Scientist: What is the target?

Colleague: It is prefoldin subunit 2 from Saccharomycetales, part of a chaperone complex. The site is a pair of strands and the helices beside them.

Scientist: The target sequence is MSEGKPNPNQELFQKQYDEFQETLEALNNKIGQLQGDIEEHNIVLKTITTAPKDRKCFHMIGGVLIEKTAGEVEPTLKTNVTKMNDAVENLKNEIQNTHKQFEDWKKKTGVKIVSANE

The starting 80-residue minibinder is QRAAFRADLRGVPRRTLEAVVRELHRRYPRSRAVRRALRAVRRGAPELEVELPDPGPELILVVDDRGRALAASFSRRARQ

Backbone model:
């Protein structure tokens, strides 16, 4: 900052910095939610593997509650876990890309981050 | 309010309906619609209409012989 006084670019840069931080926070929160859902799915999978294949289950999706057996929901649970793990990996890639954009932004604007945190 | 969905739960054992709505209440504790749904299930309402803060929750419930929940999983975005 050559002059040390606030100007229109300084307000823009602060807003852009805040947007980067908010994006990273939102991505990490989504990962945490998915990991919790994965753990719940794994608990249900353990429960149905110790139960008969015809154990009654209910599947609520799209506002409809459908009676199913443990054998019928097991593939759905496994597919959901796979999809959620894939989503976690995609979110990790988005975090990496956001970090790269943030580093490029720092170089382009010349802003200084005053703490040890990046 | 966010997006809403409606569930038609007719023909499901009452204990199971209550377990479903209790899981929804655990995830949406501030929702008046979910609280009303829990009361309606306890009164024996023949159907439910529930507005939720986000679209498309998926719930899988494992029940015993009496319809009581043994385990539950919840996902907000499992369809993505």
């Amino acid at each position: 900052m050559s002059e040390g006084k606030p100007n229109p670019n300084q307000e823009l840069f602060q807003k852009q910095y805040d947007e980067f931080q908010e994006t990273l926070e939102a991505l990490n929160n989504k990962i945490g939610q998915l990991q919790g859902d994965i753990e719940e799915h794994n608990i249900v999978l353990k429960t149905i593997t110790t139960a008969p294949k015809d154990r009654k289950c209910f599947h609520m999706i799209g506002g409809v509650l459908i009676e199913k057996t443990a054998g019928e929901v097991e593939p759905t649970l496994k597919t959901n876990v796979t999809k959620m793990n894939d989503a976690v990996e995609n979110l990790k890639n988005e975090i990496q890309n956001t970090h790269k954009q943030f580093e490029d932004w720092k170089k382009k604007t010349g802003v200084k981050i005053v703490s040890a945190n990046e | 309010q966010r997006a809403a969905f409606r569930a038609d739960l007719r023909g499901v054992p009452r204990r199971t309906l209550e377990a479903v709505v209790r899981e929804l209440h655990r995830r949406y504790p501030r929702s008046r619609a979910v609280r009303r749904a829990l009361r309606a299930v306890r009164r024996g309402a023949p159907e439910l209409e529930v507005e939720l803060p986000d679209p498309g929750p998926e719930l899988i419930l494992v029940v015993d012989d009496r319809g009581r929940a043994l385990a539950a999983s919840f996902s907000r975005r499992a369809r993505q």

How do they meet?

Colleague: The binder's third strand pairs with the target's strand from K56 to M60, while its fourth lies against the target helix bearing E40, H41 and V44. All structures here, and all judgments of whether binding rises, falls or holds, are computed rather than measured.

Scientist: Is this binder improved by A69→P with R76→N?

Colleague: It appears so in the predictions, and this variant becomes the parent sequence. Loop position 69 has no stable target contact either way, and fourth-strand position 76 gives up a faint one with target D37. Proline may stiffen the loop, but the contacts don't explain the gain.

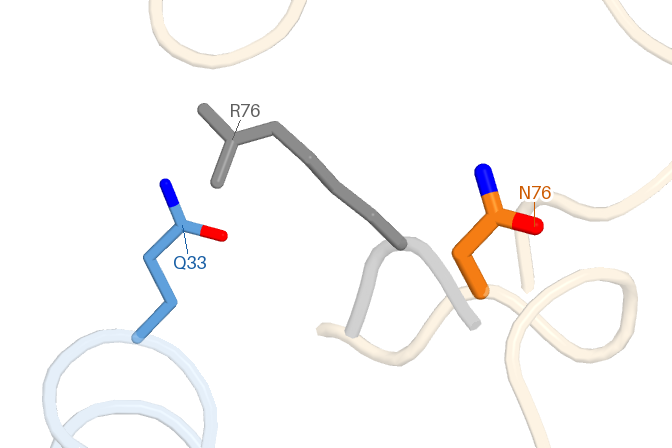
R76→N near target Q33, with the old side chain gray, the new one orange and target residues blue. Here and below, any dashes link polar atoms that lie close in one sampled model; the text goes by what most predictions agree on, which may be fewer bonds.

Scientist: Would you expect L17→E with E58→V to help engage the target?

Colleague: No, it should greatly hinder engagement. The binder's third-strand E58 hydrogen-bonds to target H59 and N80 and rests against H59 and I61. Valine cannot make those bonds and only grazes the target. Helix position 17 stays off the interface, though a charge there could disturb the fold.

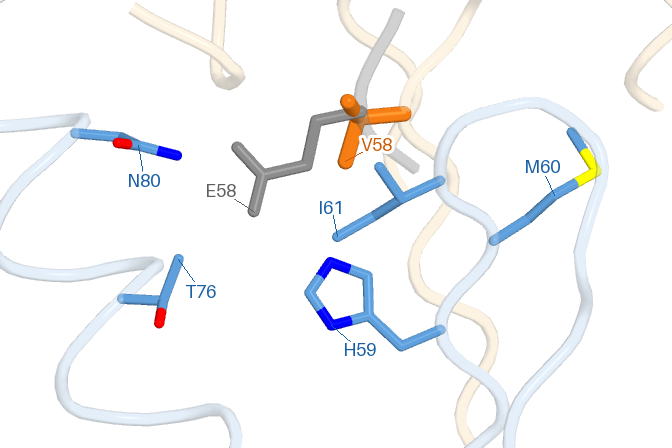
E58→V with target H59, M60, I61, T76 and N80.

Scientist: Is E58→M with L59→F bad news for binding?

Colleague: Yes, very bad news in the prediction, which finds no reliable complex. Methionine lacks glutamate's polar tip, and phenylalanine enlarges a third-strand residue that pairs with and leans on target M60. Either could be responsible.

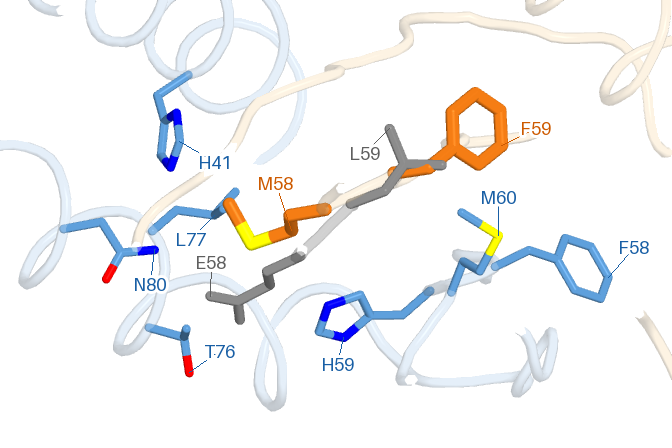
E58→M and L59→F with target F58, H59, M60 and N80.

Scientist: Does E58→T with A72→F compromise recognition?

Colleague: Yes, predicted recognition suffers severely, again without a dependable placement. Threonine is polar but probably too short to replace glutamate's bonds. The fourth strand also gains a bulky ring where alanine only brushed target E40 and V44.

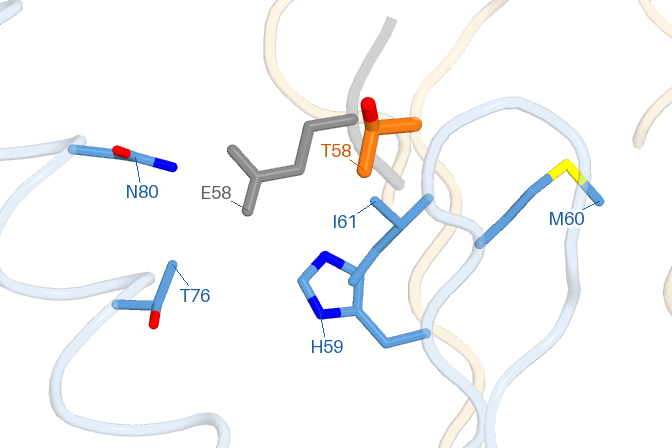
E58→T with target H59, I61 and N80.

Scientist: Is the binder improved by D8→R with I60→F?

Colleague: It appears so computationally, and both mutations are carried forward. First-strand position 8, previously without a stable contact, now makes a backbone hydrogen bond to target G63. On the third strand, phenylalanine covers the same largely hydrophobic patch as isoleucine: target H59, V73, T76 and L77. Binder L9 also settles on target M60. Neither mutation can take sole credit.

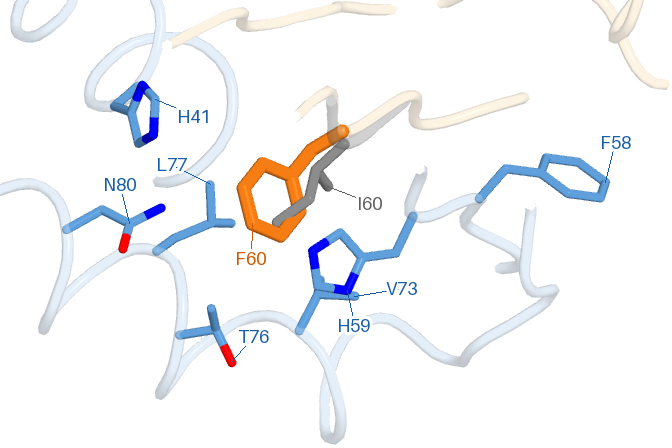
I60→F with target H59, V73, T76 and L77.

Scientist: Would you expect A7→G with E58→Y to help?

Colleague: No, it should hinder engagement badly, and no convincing complex emerges. Glycine removes the methyl group that lay against target G63 and may loosen the first strand. Tyrosine may be too large and rigid to bond as E58 does.

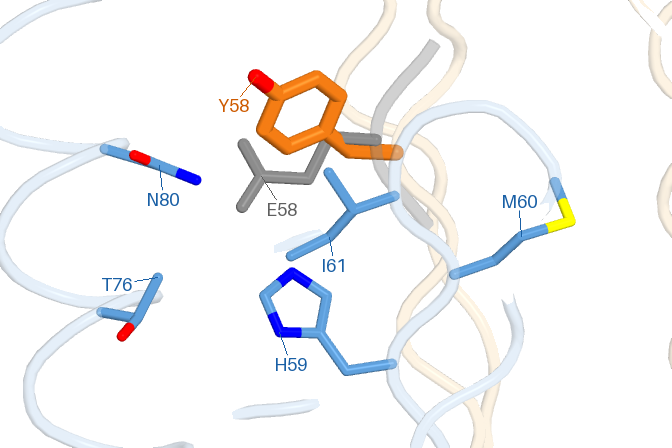
E58→Y with target H59, I61 and N80.

Scientist: Is E58→Q with S73→A bad news?

Colleague: It is predicted to be neither good nor bad, so the parent sequence stays. Glutamine keeps the hydrogen bond to target H59 and the contact with I61, though not the bond to N80. On the fourth strand, alanine adds target V44 to serine's contacts with E40 and H41. Glutamate's length and polarity may matter more than its charge, unless alanine is masking a loss.

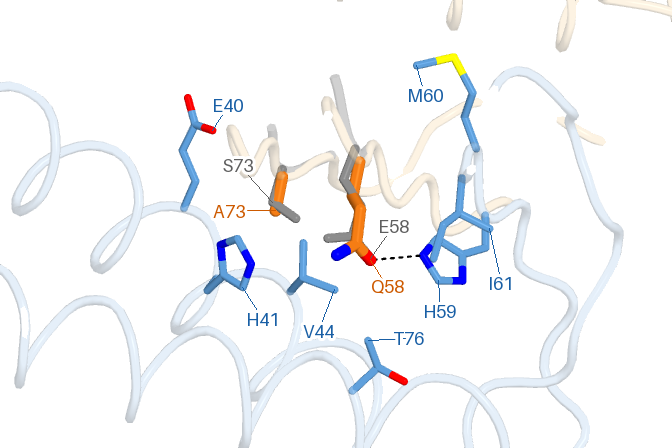
E58→Q and S73→A with target E40, H41, V44, H59 and I61.

Scientist: Does P57→M with S75→H compromise recognition?

Colleague: Yes, heavily, according to the prediction. Fourth-strand histidine rests on target H41, N80 and M84, which serine only skimmed. But methionine loses third-strand proline's close fit against target M60, and binder L9 and L24 leave that residue too. Uncovering this hydrophobic side chain may outweigh the new contacts.

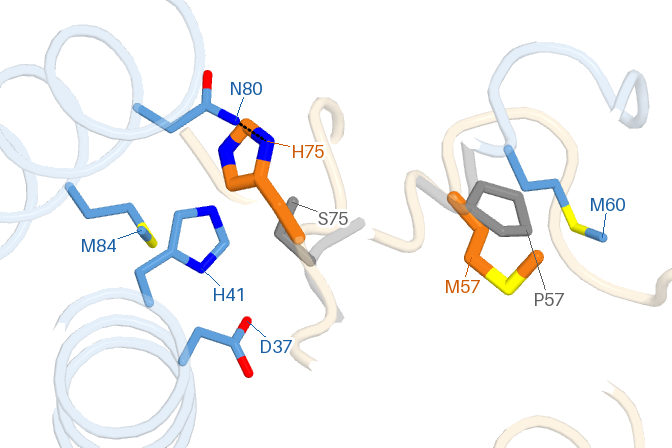
P57→M and S75→H with target D37, H41, M60, N80 and M84.

Scientist: Is the binder improved by P57→F with L59→V?

Colleague: It appears not; predicted binding worsens sharply. Valine keeps the backbone bond to target M60 and nestles against it, but phenylalanine hardly reaches it. Binder L9 and L24 again lose M60, suggesting that proline helps organize this cluster.

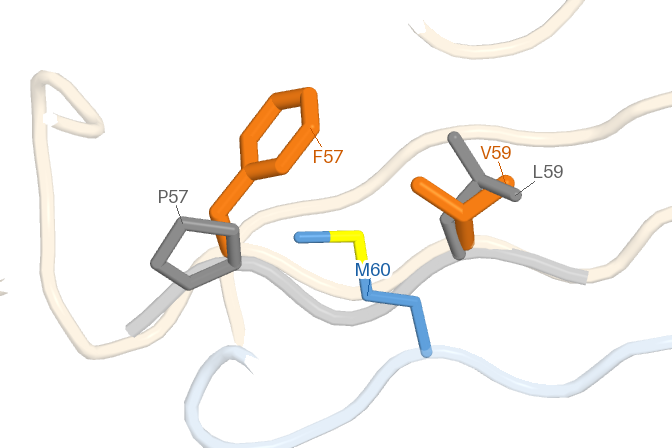
P57→F and L59→V with target M60.

Scientist: Would you expect F60→H with D65→E to help?

Colleague: No, it should be a major hindrance. Histidine gains a hydrogen bond to target H59 but loses T76, and its polar ring probably suits target V73 and L77 poorly. Loop position 65 keeps its salt bridge to target R55, although binder V62 loses contact with that arginine.

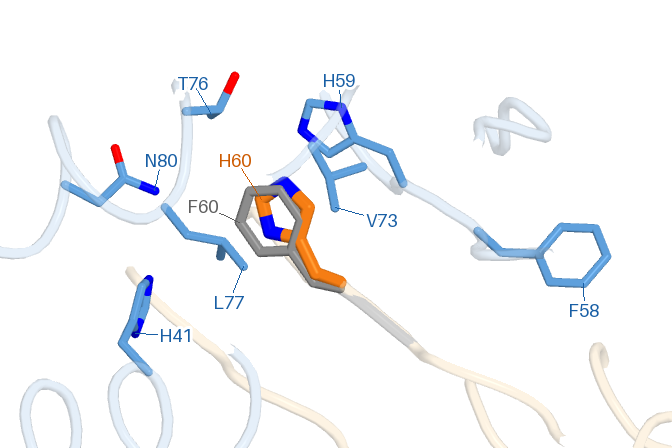
F60→H with target H59, V73, T76 and L77.

Scientist: Is F5→V with S73→A bad news?

Colleague: No, it is predicted to be good news, and this becomes the parent sequence. First-strand valine only grazes target G63, where phenylalanine lay across G62 and G63. Alanine again adds target V44, a natural partner for a methyl group. Binder S75 gains a hydrogen bond to target N80, and binder Q80 meets target K83. The benefit can't be assigned to either mutation alone.

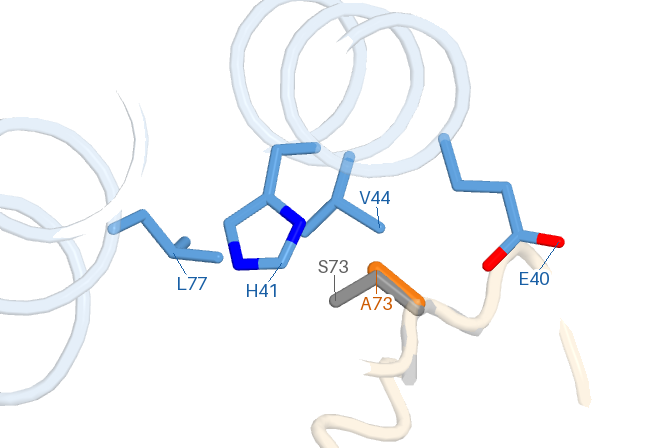
S73→A with target E40, H41, V44 and L77.

Scientist: Does R6→F with A73→V compromise recognition?

Colleague: Yes, the predicted loss is large. First-strand position 6 remains marginal, near target G63. Valine touches the same target residues as alanine, yet the binder loses R27's salt bridge to target D37, P57's contact with M60 and E58's bond to N80. The branched side chain may wedge the surfaces apart.

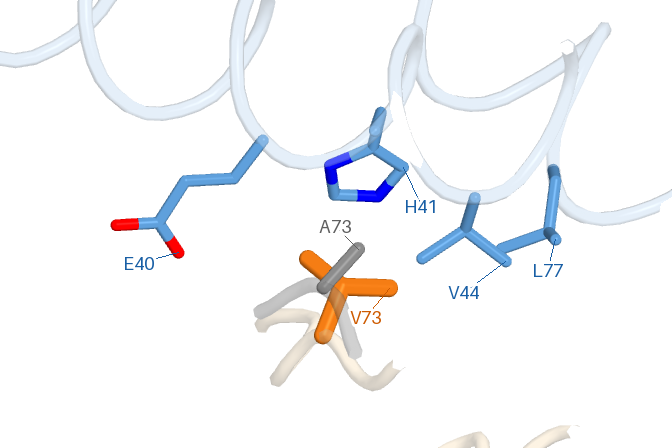
A73→V with target E40, H41, V44 and L77.

Scientist: Is the binder improved by R8→M with R79→S?

Colleague: It appears not; predicted binding hardly changes, and the parent sequence stands. Methionine keeps the bond to target G63, which runs through the backbone and needs no arginine. In the terminal loop, serine gives up a hydrogen bond to target Q33, apparently at little cost.

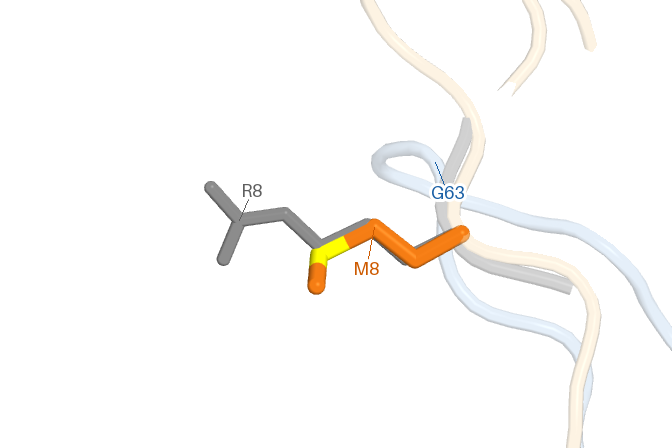
R8→M with target G63.

Scientist: Would you expect F60→I with A72→I to help?

Colleague: No, predicted engagement seems about the same, so neither is kept. Isoleucine at 60 covers the same patch as phenylalanine, suggesting that an aromatic ring is optional. Position 72 still only brushes target E40 and V44. Binder D65 loses its salt bridge to target R55, while binder R27 gains one to E40.

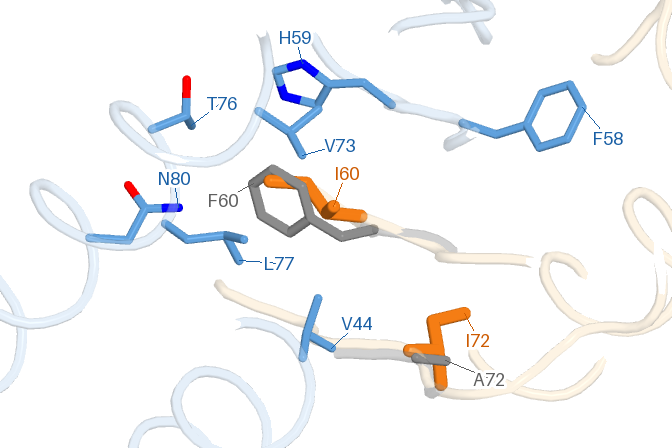
F60→I and A72→I with target V44, H59, V73, T76 and L77.

Scientist: Is P13→W with F60→H bad news?

Colleague: Yes, it is predicted to be very bad. In the loop, tryptophan merely trades a glancing contact with target F58 for one with K56. Histidine again loses target T76, now without a compensating hydrogen bond. That fits a need for a nonpolar residue at 60, though losing the proline may contribute.

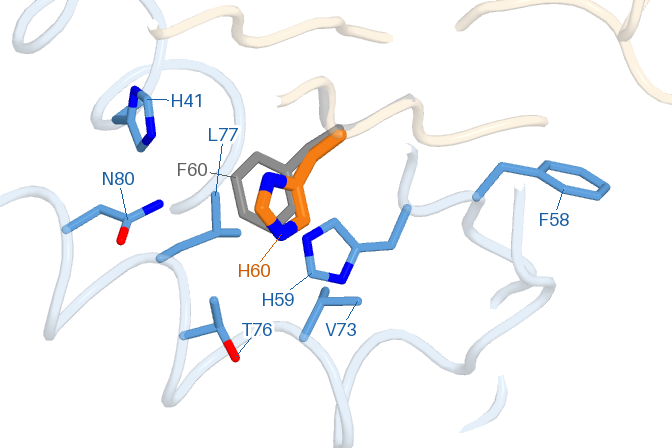
F60→H with target H59, V73, T76 and L77.

Scientist: Does A73→K with F74→Y compromise recognition?

Colleague: Yes, drastically in the prediction, with no trustworthy complex. Lysine might seem a partner for target E40, but it probably cannot fit where alanine sits. Its fourth-strand neighbor F74 bonded to E40 through the backbone, which needs no added hydroxyl.

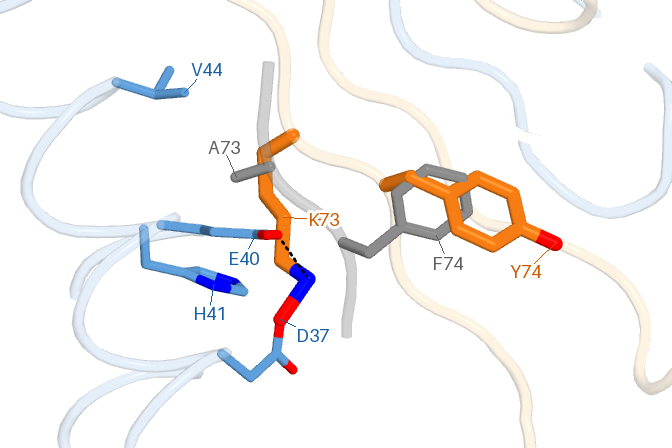
A73→K and F74→Y with target D37, E40, H41 and V44.

Scientist: Which design is best overall?

Colleague: The one carrying F5→V, D8→R, I60→F, A69→P, S73→A and R76→N. It is predicted to bind far better than the start, with a confidently modelled interface.

Its sequence is QRAAVRARLRGVPRRTLEAVVRELHRRYPRSRAVRRALRAVRRGAPELEVELPDPGPELFLVVDDRGRPLAAAFSNRARQ

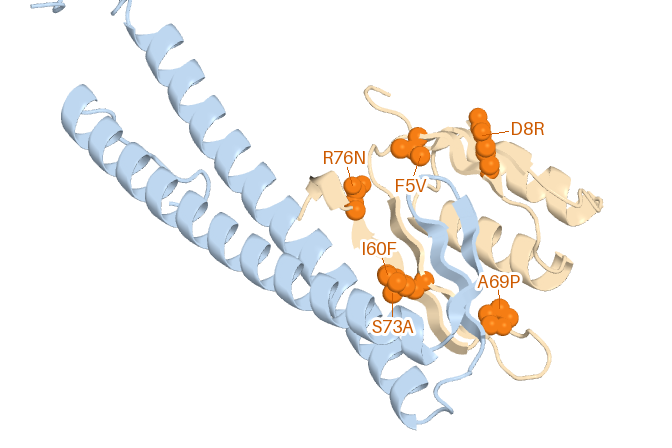
The final complex, with the target pale blue, the binder pale orange and side chains that differ from the start as orange spheres.

Scientist: What does this target want from a binder?

Colleague: The predictions favor a strand whose positions 59, 61 and 63 pair with target M60, F58 and K56, with binder P57, L9 and L24 gathered around target M60. They favor glutamate, or perhaps glutamine, at binder 58 to bond with target H59, phenylalanine or isoleucine at 60 for the hydrophobic patch, and a small residue such as alanine at 73. Binder R26, R27 and D65 add salt bridges to target E40, D37 and R55.

Although mutations always came in pairs, the predictions argue against short, nonpolar or aromatic residues at binder 58, histidine at 60, larger side chains at 73, and bulky replacements for P57.